# Nanobody design against a Planctomycetota 4-hydroxybenzoyl-CoA thioesterase

Target sequence: MSCTFKTTRRVEFHETDMAGIVHFANFYKYMEQAEHEYFRSLGLTIVDKQADGSIIGWPRVSAQCSFESPAYYGDLLEIRLNIERIGVKSLTMEYDLWRGKTKIARGRMKTVCCQFTHGSPMQSIAIPEWMLLKFEASMDQAE

Starting nanobody, numbered sequentially along the chain: EVQLVESGGGVVQPGGSLRLSCVASRIDFSAISMAWYRQTPGNQRDWLATIGPLGGSLYADSVKGRFTVSRDNAKNTVYLQMNSLRPEDTALYYCRDMKYKYWGQGTLVTVSS

Predicted structure:
């Protein structure tokens, strides 16, 4: 049961409808939580301010999620993140969400490494090597 | 069909040094990261070090300061210089390309008196 990164999320009341079922849109927030925690586990941040004042960020260019079973108020969800692909400028991540042995949802997000420079349009850039090495090293670790 | 061939393994005394080599063929070697792993019986392969296309490197805490990864792009070769070897470094050592994720067949390092 290997993955790149794993975390958990307790379903809270405000995330559910009157039947206690998680509203589908909240699954994207759960996946974002896992992504941010993964970056932090590598000593990275989604918004990385450079010494020259520019910012390296990771805008999303696609996101999708398939819903297989309901999740309910009070459930403890296990969120498994896997890097599907490291491109020159992009990361594609897969997410599997479980409650115990029950598969709840599967998601996929693509993000692009971008530089935000004052006074200039946002520009996609190659993943800096120091970040690339961290993503690559973590992909092969089993849990 | 990418091929990775490790060499340089052998028997060495504690405190000794050894240099491993991995020659890559049929791959855009200069454009990819290369890594070293090791495996003891009954365990998963442990990541040791990665070297990027621009020469930056990253090490596992267990080998930092003792092992050095390097590359020679003209020879399509990645190296692992292992110093201050310990009995717990005894393992099968693998190289790996980090783009297509092929493995070599491994080279055995034994550290014993």
């Amino acid at each position: 049961m290997s993955c790149t990164f794993k975390t958990t999320r307790r379903v809270e009341f405000h995330e559910t409808d009157m039947a206690g079922i998680v509203h589908f849109a909240n699954f994207y927030k759960y996946m974002e939580q896992a992504e941010h925690e993964y970056f932090r586990s590598l000593g990275l941040t989604i918004v990385d301010k450079q010494a020259d004042g520019s910012i390296i960020g990771w805008p999303r260019v696609s996101a999708q999620c398939s819903f297989e079973s309901p999740a309910y108020y009070g459930d403890l969800l296990e969120i498994r993140l896997n890097i599907e692909r490291i491109g020159v400028k992009s990361l594609t991540m897969e997410y599997d969400l479980w409650r115990g042995k029950t598969k709840i949802a599967r998601g996929r997000m693509k993000t692009v490494c971008c530089q935000f420079t004052h006074g200039s349009p946002m520009q996609s850039i190659a993943i800096p090597e120091w970040m690339l090495l961290k993503f690559e090293a973590s992909m092969d670790q089993a849990e | 069909e990418v091929q990775l061939v490790e060499s340089g393994g052998g028997v060495v005394q504690p405190g000794g040094s050894l240099r491993l080599s991995c020659v890559a063929s049929r791959i855009d070697f200069s454009a990819i990261s290369m890594a070293w792993y090791r495996q003891t019986p009954g365990n998963q392969r442990d990541w040791l070090a990665t070297i990027g296309p621009l020469g930056g490197s990253l090490y596992a805490d267990s080998v930092k300061g003792r092992f050095t990864v390097s590359r020679d792009n003209a020879k399509n070769t990645v190296y692992l210089q292992m110093n201050s070897l310990r009995p717990e470094d005894t393992a099968l050592y693998y190289c790996r390309d980090m783009k297509y994720k092929y493995w070599g067949q491994g080279t055995l390092v034994t550290v014993s008196s």

None of these binders has been made or assayed; all structures and binding effects are predictions.

## 1. S33G/G52D

Binder S33, in CDR1, hydrogen-bonds to target E136, while G52, in CDR2, grazes target E129 and L133. The double substitution is predicted to be severely damaging relative to the starting design, which remains the reference (the best design so far). No reliable binding mode emerges. Losing a hydrogen bond and adding an acid near E129 could both contribute.

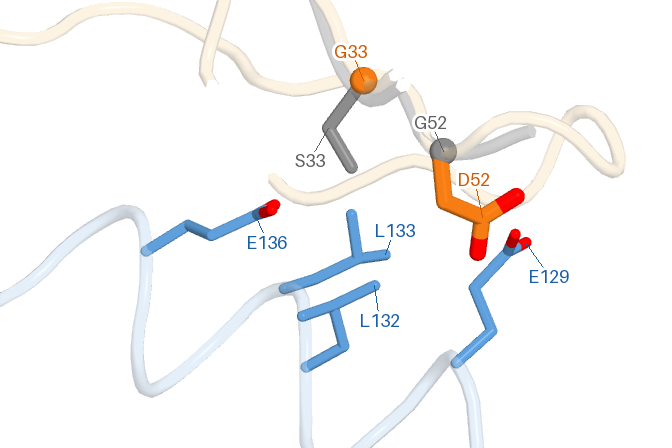
S33G/G52D overlaid on the reference pose beside target E129, L132, L133 and E136, with old side chains gray, new ones orange and target residues blue. Here and below, any dashes link polar atoms that lie close in one sampled model; the text follows the consensus of the predictions, so the two can differ.

## 2. T50S/L54M

In CDR2, T50 packs against target L133, and L54 lies against target E129 and forms a backbone hydrogen bond with it. Predicted affinity is higher, and this design becomes the reference. S50 only brushes L133, while M54 keeps both interactions with E129. Flexible methionine may fit that surface better, but neither substitution can be credited alone.

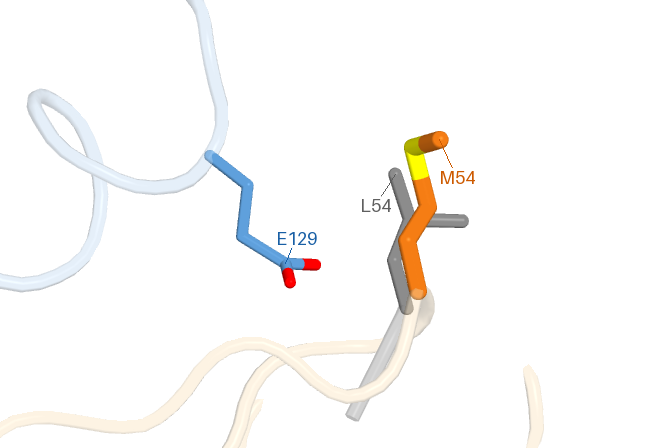
L54M beside target E129.

## 3. A31E

A31, in CDR1, has no persistent contact with the target. Glutamate is predicted to be tolerated, with essentially no change, and is not carried forward. E31 makes no lasting contact either, so its charge probably faces solvent.

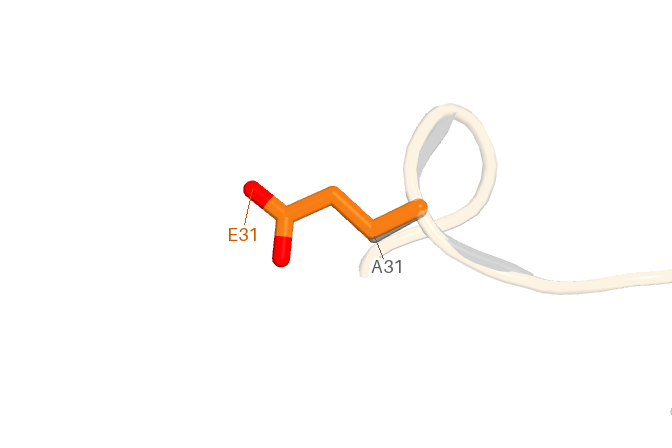
A31E, with no target residue near enough to draw.

## 4. L58N

L58, in CDR2, rests on target L133 and K134. With asparagine the design comes out behind in the prediction, so leucine stays. N58 makes only glancing contact with L133, K134 and A137. A small polar amide is probably a poor partner for the nonpolar surface of a leucine and a lysine's hydrocarbon stem.

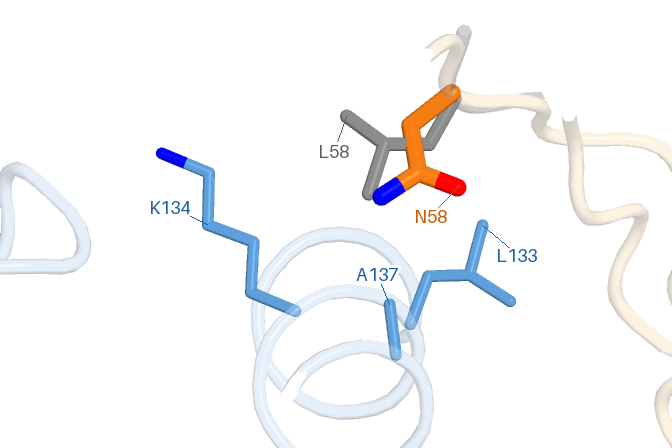
L58N near target L133, K134 and A137.

## 5. G56Y/L58H

G56, in CDR2, forms a backbone hydrogen bond with target E129, and L58 covers target L133 and K134. The pair is inferior by the score and is dropped. Y56 keeps the hydrogen bond and adds packing against target E129 and W130, while H58 still lies on L133 and K134. The contacts do not explain the loss; the loop may need glycine's flexibility, or histidine may be too polar.

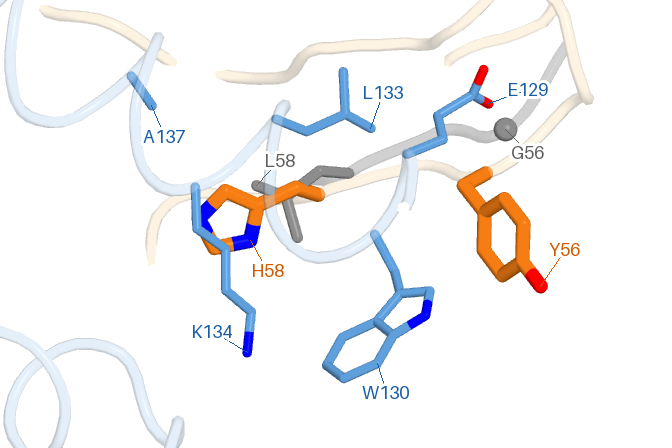
G56Y/L58H with target E129, W130, L133, K134 and A137.

## 6. P53R/M54L

P53, in CDR2, skims target E129, which neighboring M54 engages through packing and a backbone hydrogen bond. The design comes out level in the prediction, and the reference is retained. L54 preserves both interactions, R53 adds a backbone hydrogen bond to E129, and framework Q44 gains a hydrogen bond to target E143. The arginine forms no salt bridge, which may explain why its charge brings no net benefit, although the two substitutions could also offset each other.

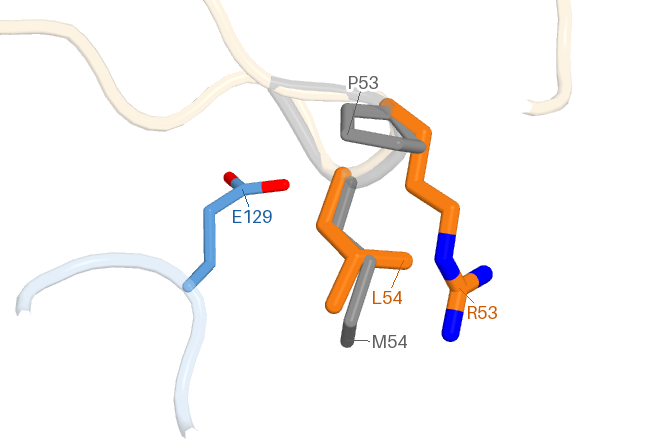
P53R/M54L beside target E129.

## 7. S33E

The small polar side chain of S33 hydrogen-bonds to target E136. Glutamate is predicted to destabilize the complex greatly and is discarded. The nanobody has no dependable placement, plausibly because a longer, negatively charged side chain now confronts the target's carboxylate.

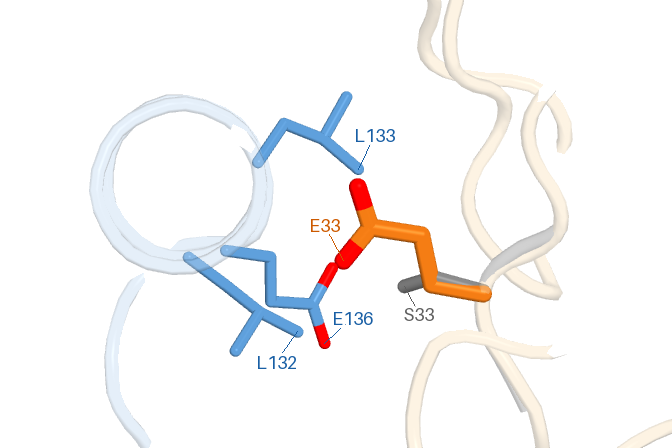
S33E overlaid on the reference pose, near target L132, L133 and E136.

## 8. S57V/L58V

In CDR2, S57 lightly touches target L133, and L58 sits against target L133 and K134. Predicted affinity is lower, leaving the reference unchanged. V57 remains peripheral, and V58 packs against target W130, L133 and K134. Packing also appears between binder W47 and target Q141, S50 and target L133, and R96 and target D140. These gains do not account for the decline; β-branched valines may suit the local backbone or surface less well.

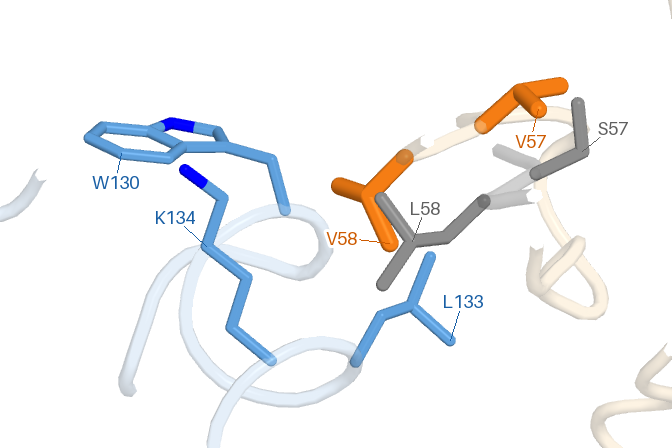
S57V/L58V with target W130, L133 and K134.

## 9. I51F

I51, in CDR2, has only marginal contact with target L133. Phenylalanine is predicted to be advantageous and enters the reference. F51 is just as marginal, but the framework gains three hydrogen bonds to target Q141: Q44 bonds to its backbone, and R45 and W47 bond through their own backbones. The effect is probably indirect, with the larger ring adjusting the nanobody's internal packing and how it sits on the target.

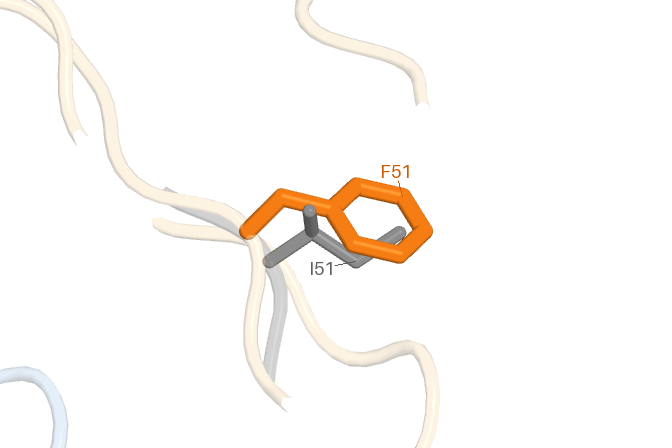
I51F, with no target residue within drawing range.

## 10. K101L

K101, in CDR3, packs against target M139. The leucine design is superior by the score and takes over as the reference. L101 only grazes M139, so added packing is not the explanation. Removing a charge from beside a nonpolar side chain may help, though the contacts do not establish this.

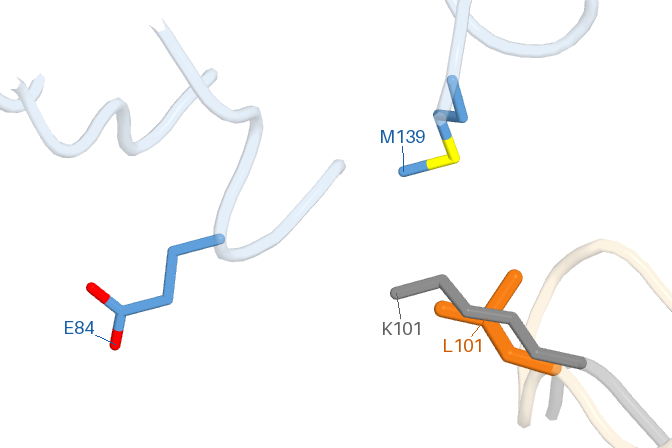
K101L with target E84 and M139.

## 11. G55K

G55, in CDR2, brushes target E129. Lysine comes out far behind in the prediction and is not kept. Despite the opposite charge nearby, no convincing complex forms. The turn that presents M54 and G56 to E129 may need a backbone conformation that glycine adopts most easily.

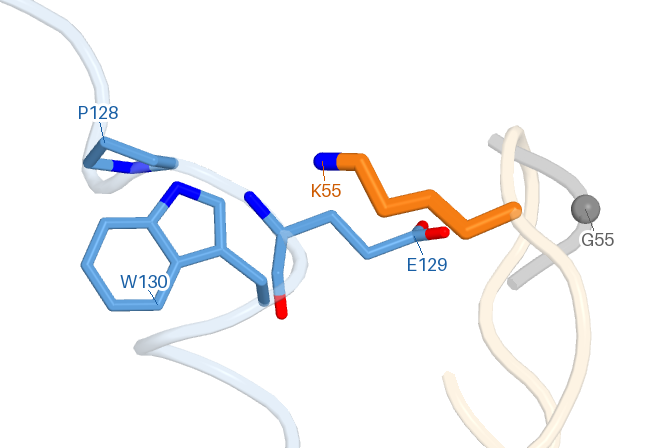
G55K overlaid on the reference pose, near target P128, E129 and W130.

## 12. G52L

G52 lies at the edge of contact with target E129 and L133. Predicted affinity is much lower with leucine, so glycine stays. The nanobody adopts a different pose, in which L52 packs against target S41. The original arrangement probably has no room for this side chain.

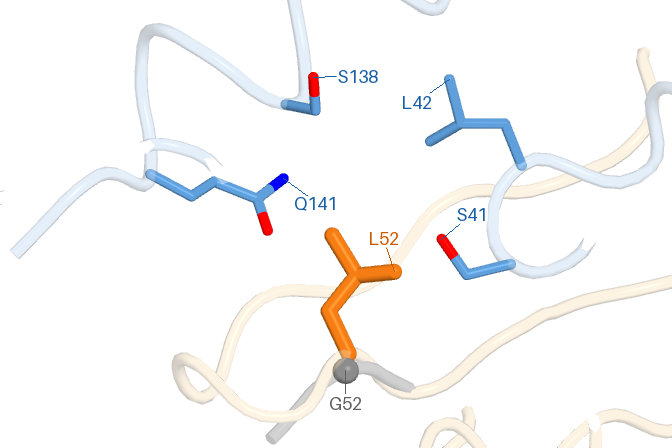
G52L with the earlier binder overlaid on the new pose, showing target S41, L42, S138 and Q141.

## 13. G52D

Aspartate alone now replaces G52, next to target E129 and L133. The substitution is predicted to be highly damaging and is set aside. As in design 1, no reliable pose is found, this time with S33 intact. Repulsion from E129 may contribute, but the result with neutral leucine suggests a more general need for space or backbone freedom.

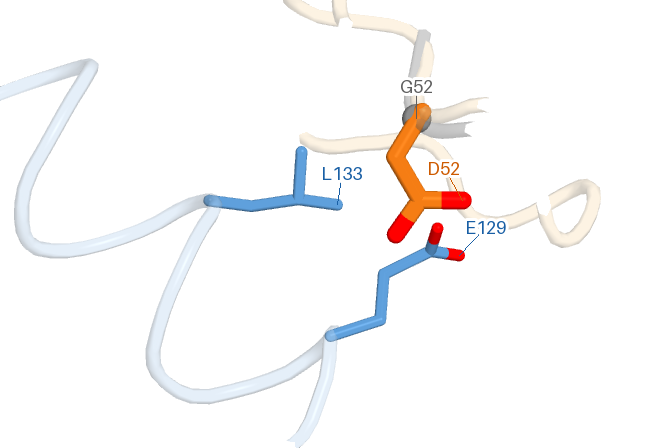
G52D overlaid on the reference pose, beside target E129 and L133.

## 14. G52Y/L58S

G52 sits just off target E129 and L133, and L58 supplies packing against target L133 and K134. This combination is far inferior by the score, and the reference stands. The prediction settles on no credible binding mode. Crowding at 52 and lost nonpolar contact at 58 would each fit earlier results, but their shares cannot be separated.

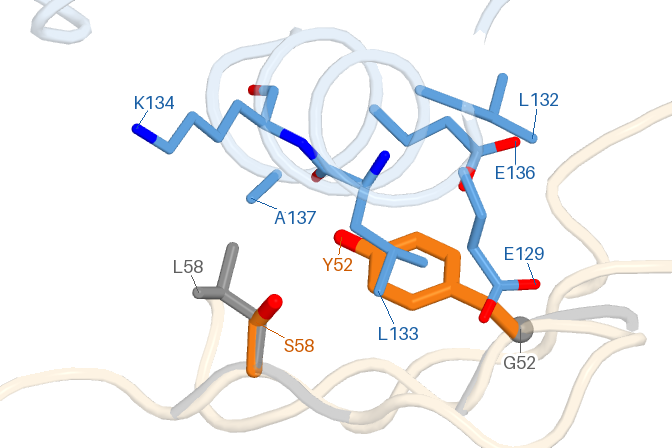
G52Y/L58S overlaid on the reference pose, with target E129, L132, L133, K134, E136 and A137.

## 15. G56A/L58V

The G56 backbone bonds to target E129, while L58 leans on target L133 and K134. Together the substitutions are predicted to destabilize the complex markedly, and neither is kept. A56 retains the hydrogen bond and packs against target E129 and W130. V58 contacts W130 and L133 but loses K134, and S50 gains packing on L133. Farther away, binder R45 and W47 lose their backbone hydrogen bonds to target Q141, and W47 no longer packs against it. A changed fit at CDR2 may shift the framework away from Q141.

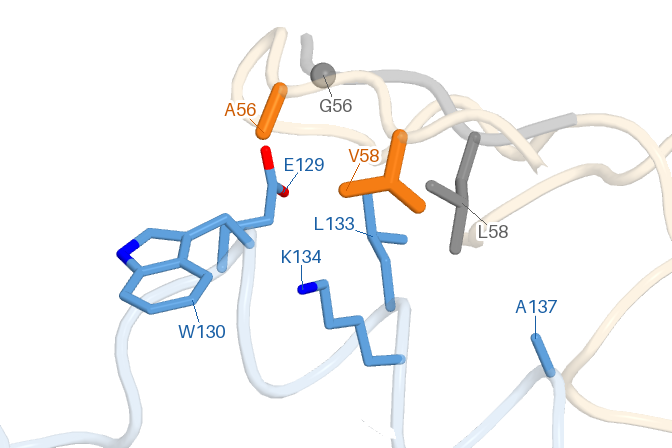
G56A/L58V with target E129, W130, L133, K134 and A137.

## 16. M98H

M98, in CDR3, lies against target E136. Histidine gives much lower predicted affinity, so methionine remains. H98 keeps that packing and adds a hydrogen bond to target D140, but the backbone bonds from R45 and W47 to target Q141 disappear, along with W47's packing there. The rigid ring may gain its local bond at the cost of displacing the framework.

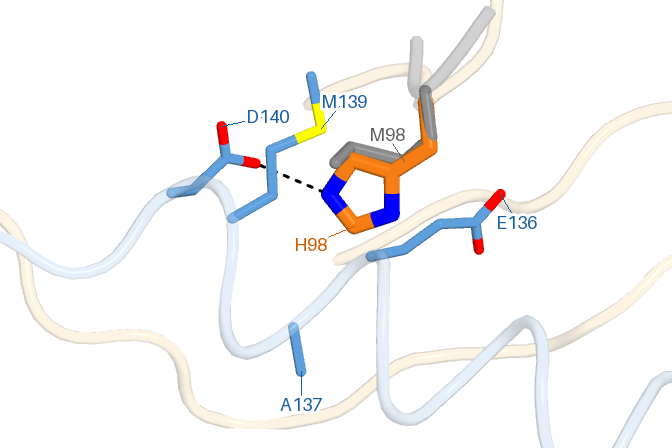
M98H with target E136, A137, M139 and D140.

## What the target wants from a binder

Design 10, carrying T50S/I51F/L54M/K101L, is the best overall. It comes out far ahead of the start in the prediction and has a confidently modelled interface.

Final sequence: EVQLVESGGGVVQPGGSLRLSCVASRIDFSAISMAWYRQTPGNQRDWLASFGPMGGSLYADSVKGRFTVSRDNAKNTVYLQMNSLRPEDTALYYCRDMKYLYWGQGTLVTVSS

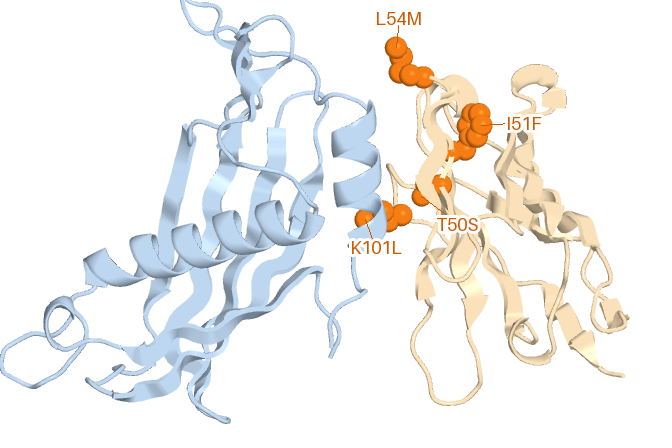
The final complex, with the target pale blue, the binder pale orange and side chains that differ from the start as orange spheres.

The predictions favor a binder that follows the target's helix from E129 to A137 and continues onto the loop bearing D140 and Q141. At one end, the backbones of binder M54 and G56 bond to target E129. Along the helix, they favor leucine at 58 against target L133 and K134, a small hydrogen-bonding serine at 33 facing target E136, and flexible methionine at 98 against that same glutamate. At the other end, binder R96 supplies a positive charge for a salt bridge with target D140, W47 packs against target A137 and Q141, and the R45 and W47 backbones bond to Q141. Phenylalanine at 51 and leucine at 101 are favored despite little direct contact.

The predictions argue against an acid at binder position 33, histidine at 98, a smaller or polar residue at 58, and replacing the glycines at 52 and 55. Glycine also looks preferable at 56, although it was changed only together with 58. Extra local contacts do not by themselves raise predicted affinity, particularly when the framework's hold on target Q141 is lost.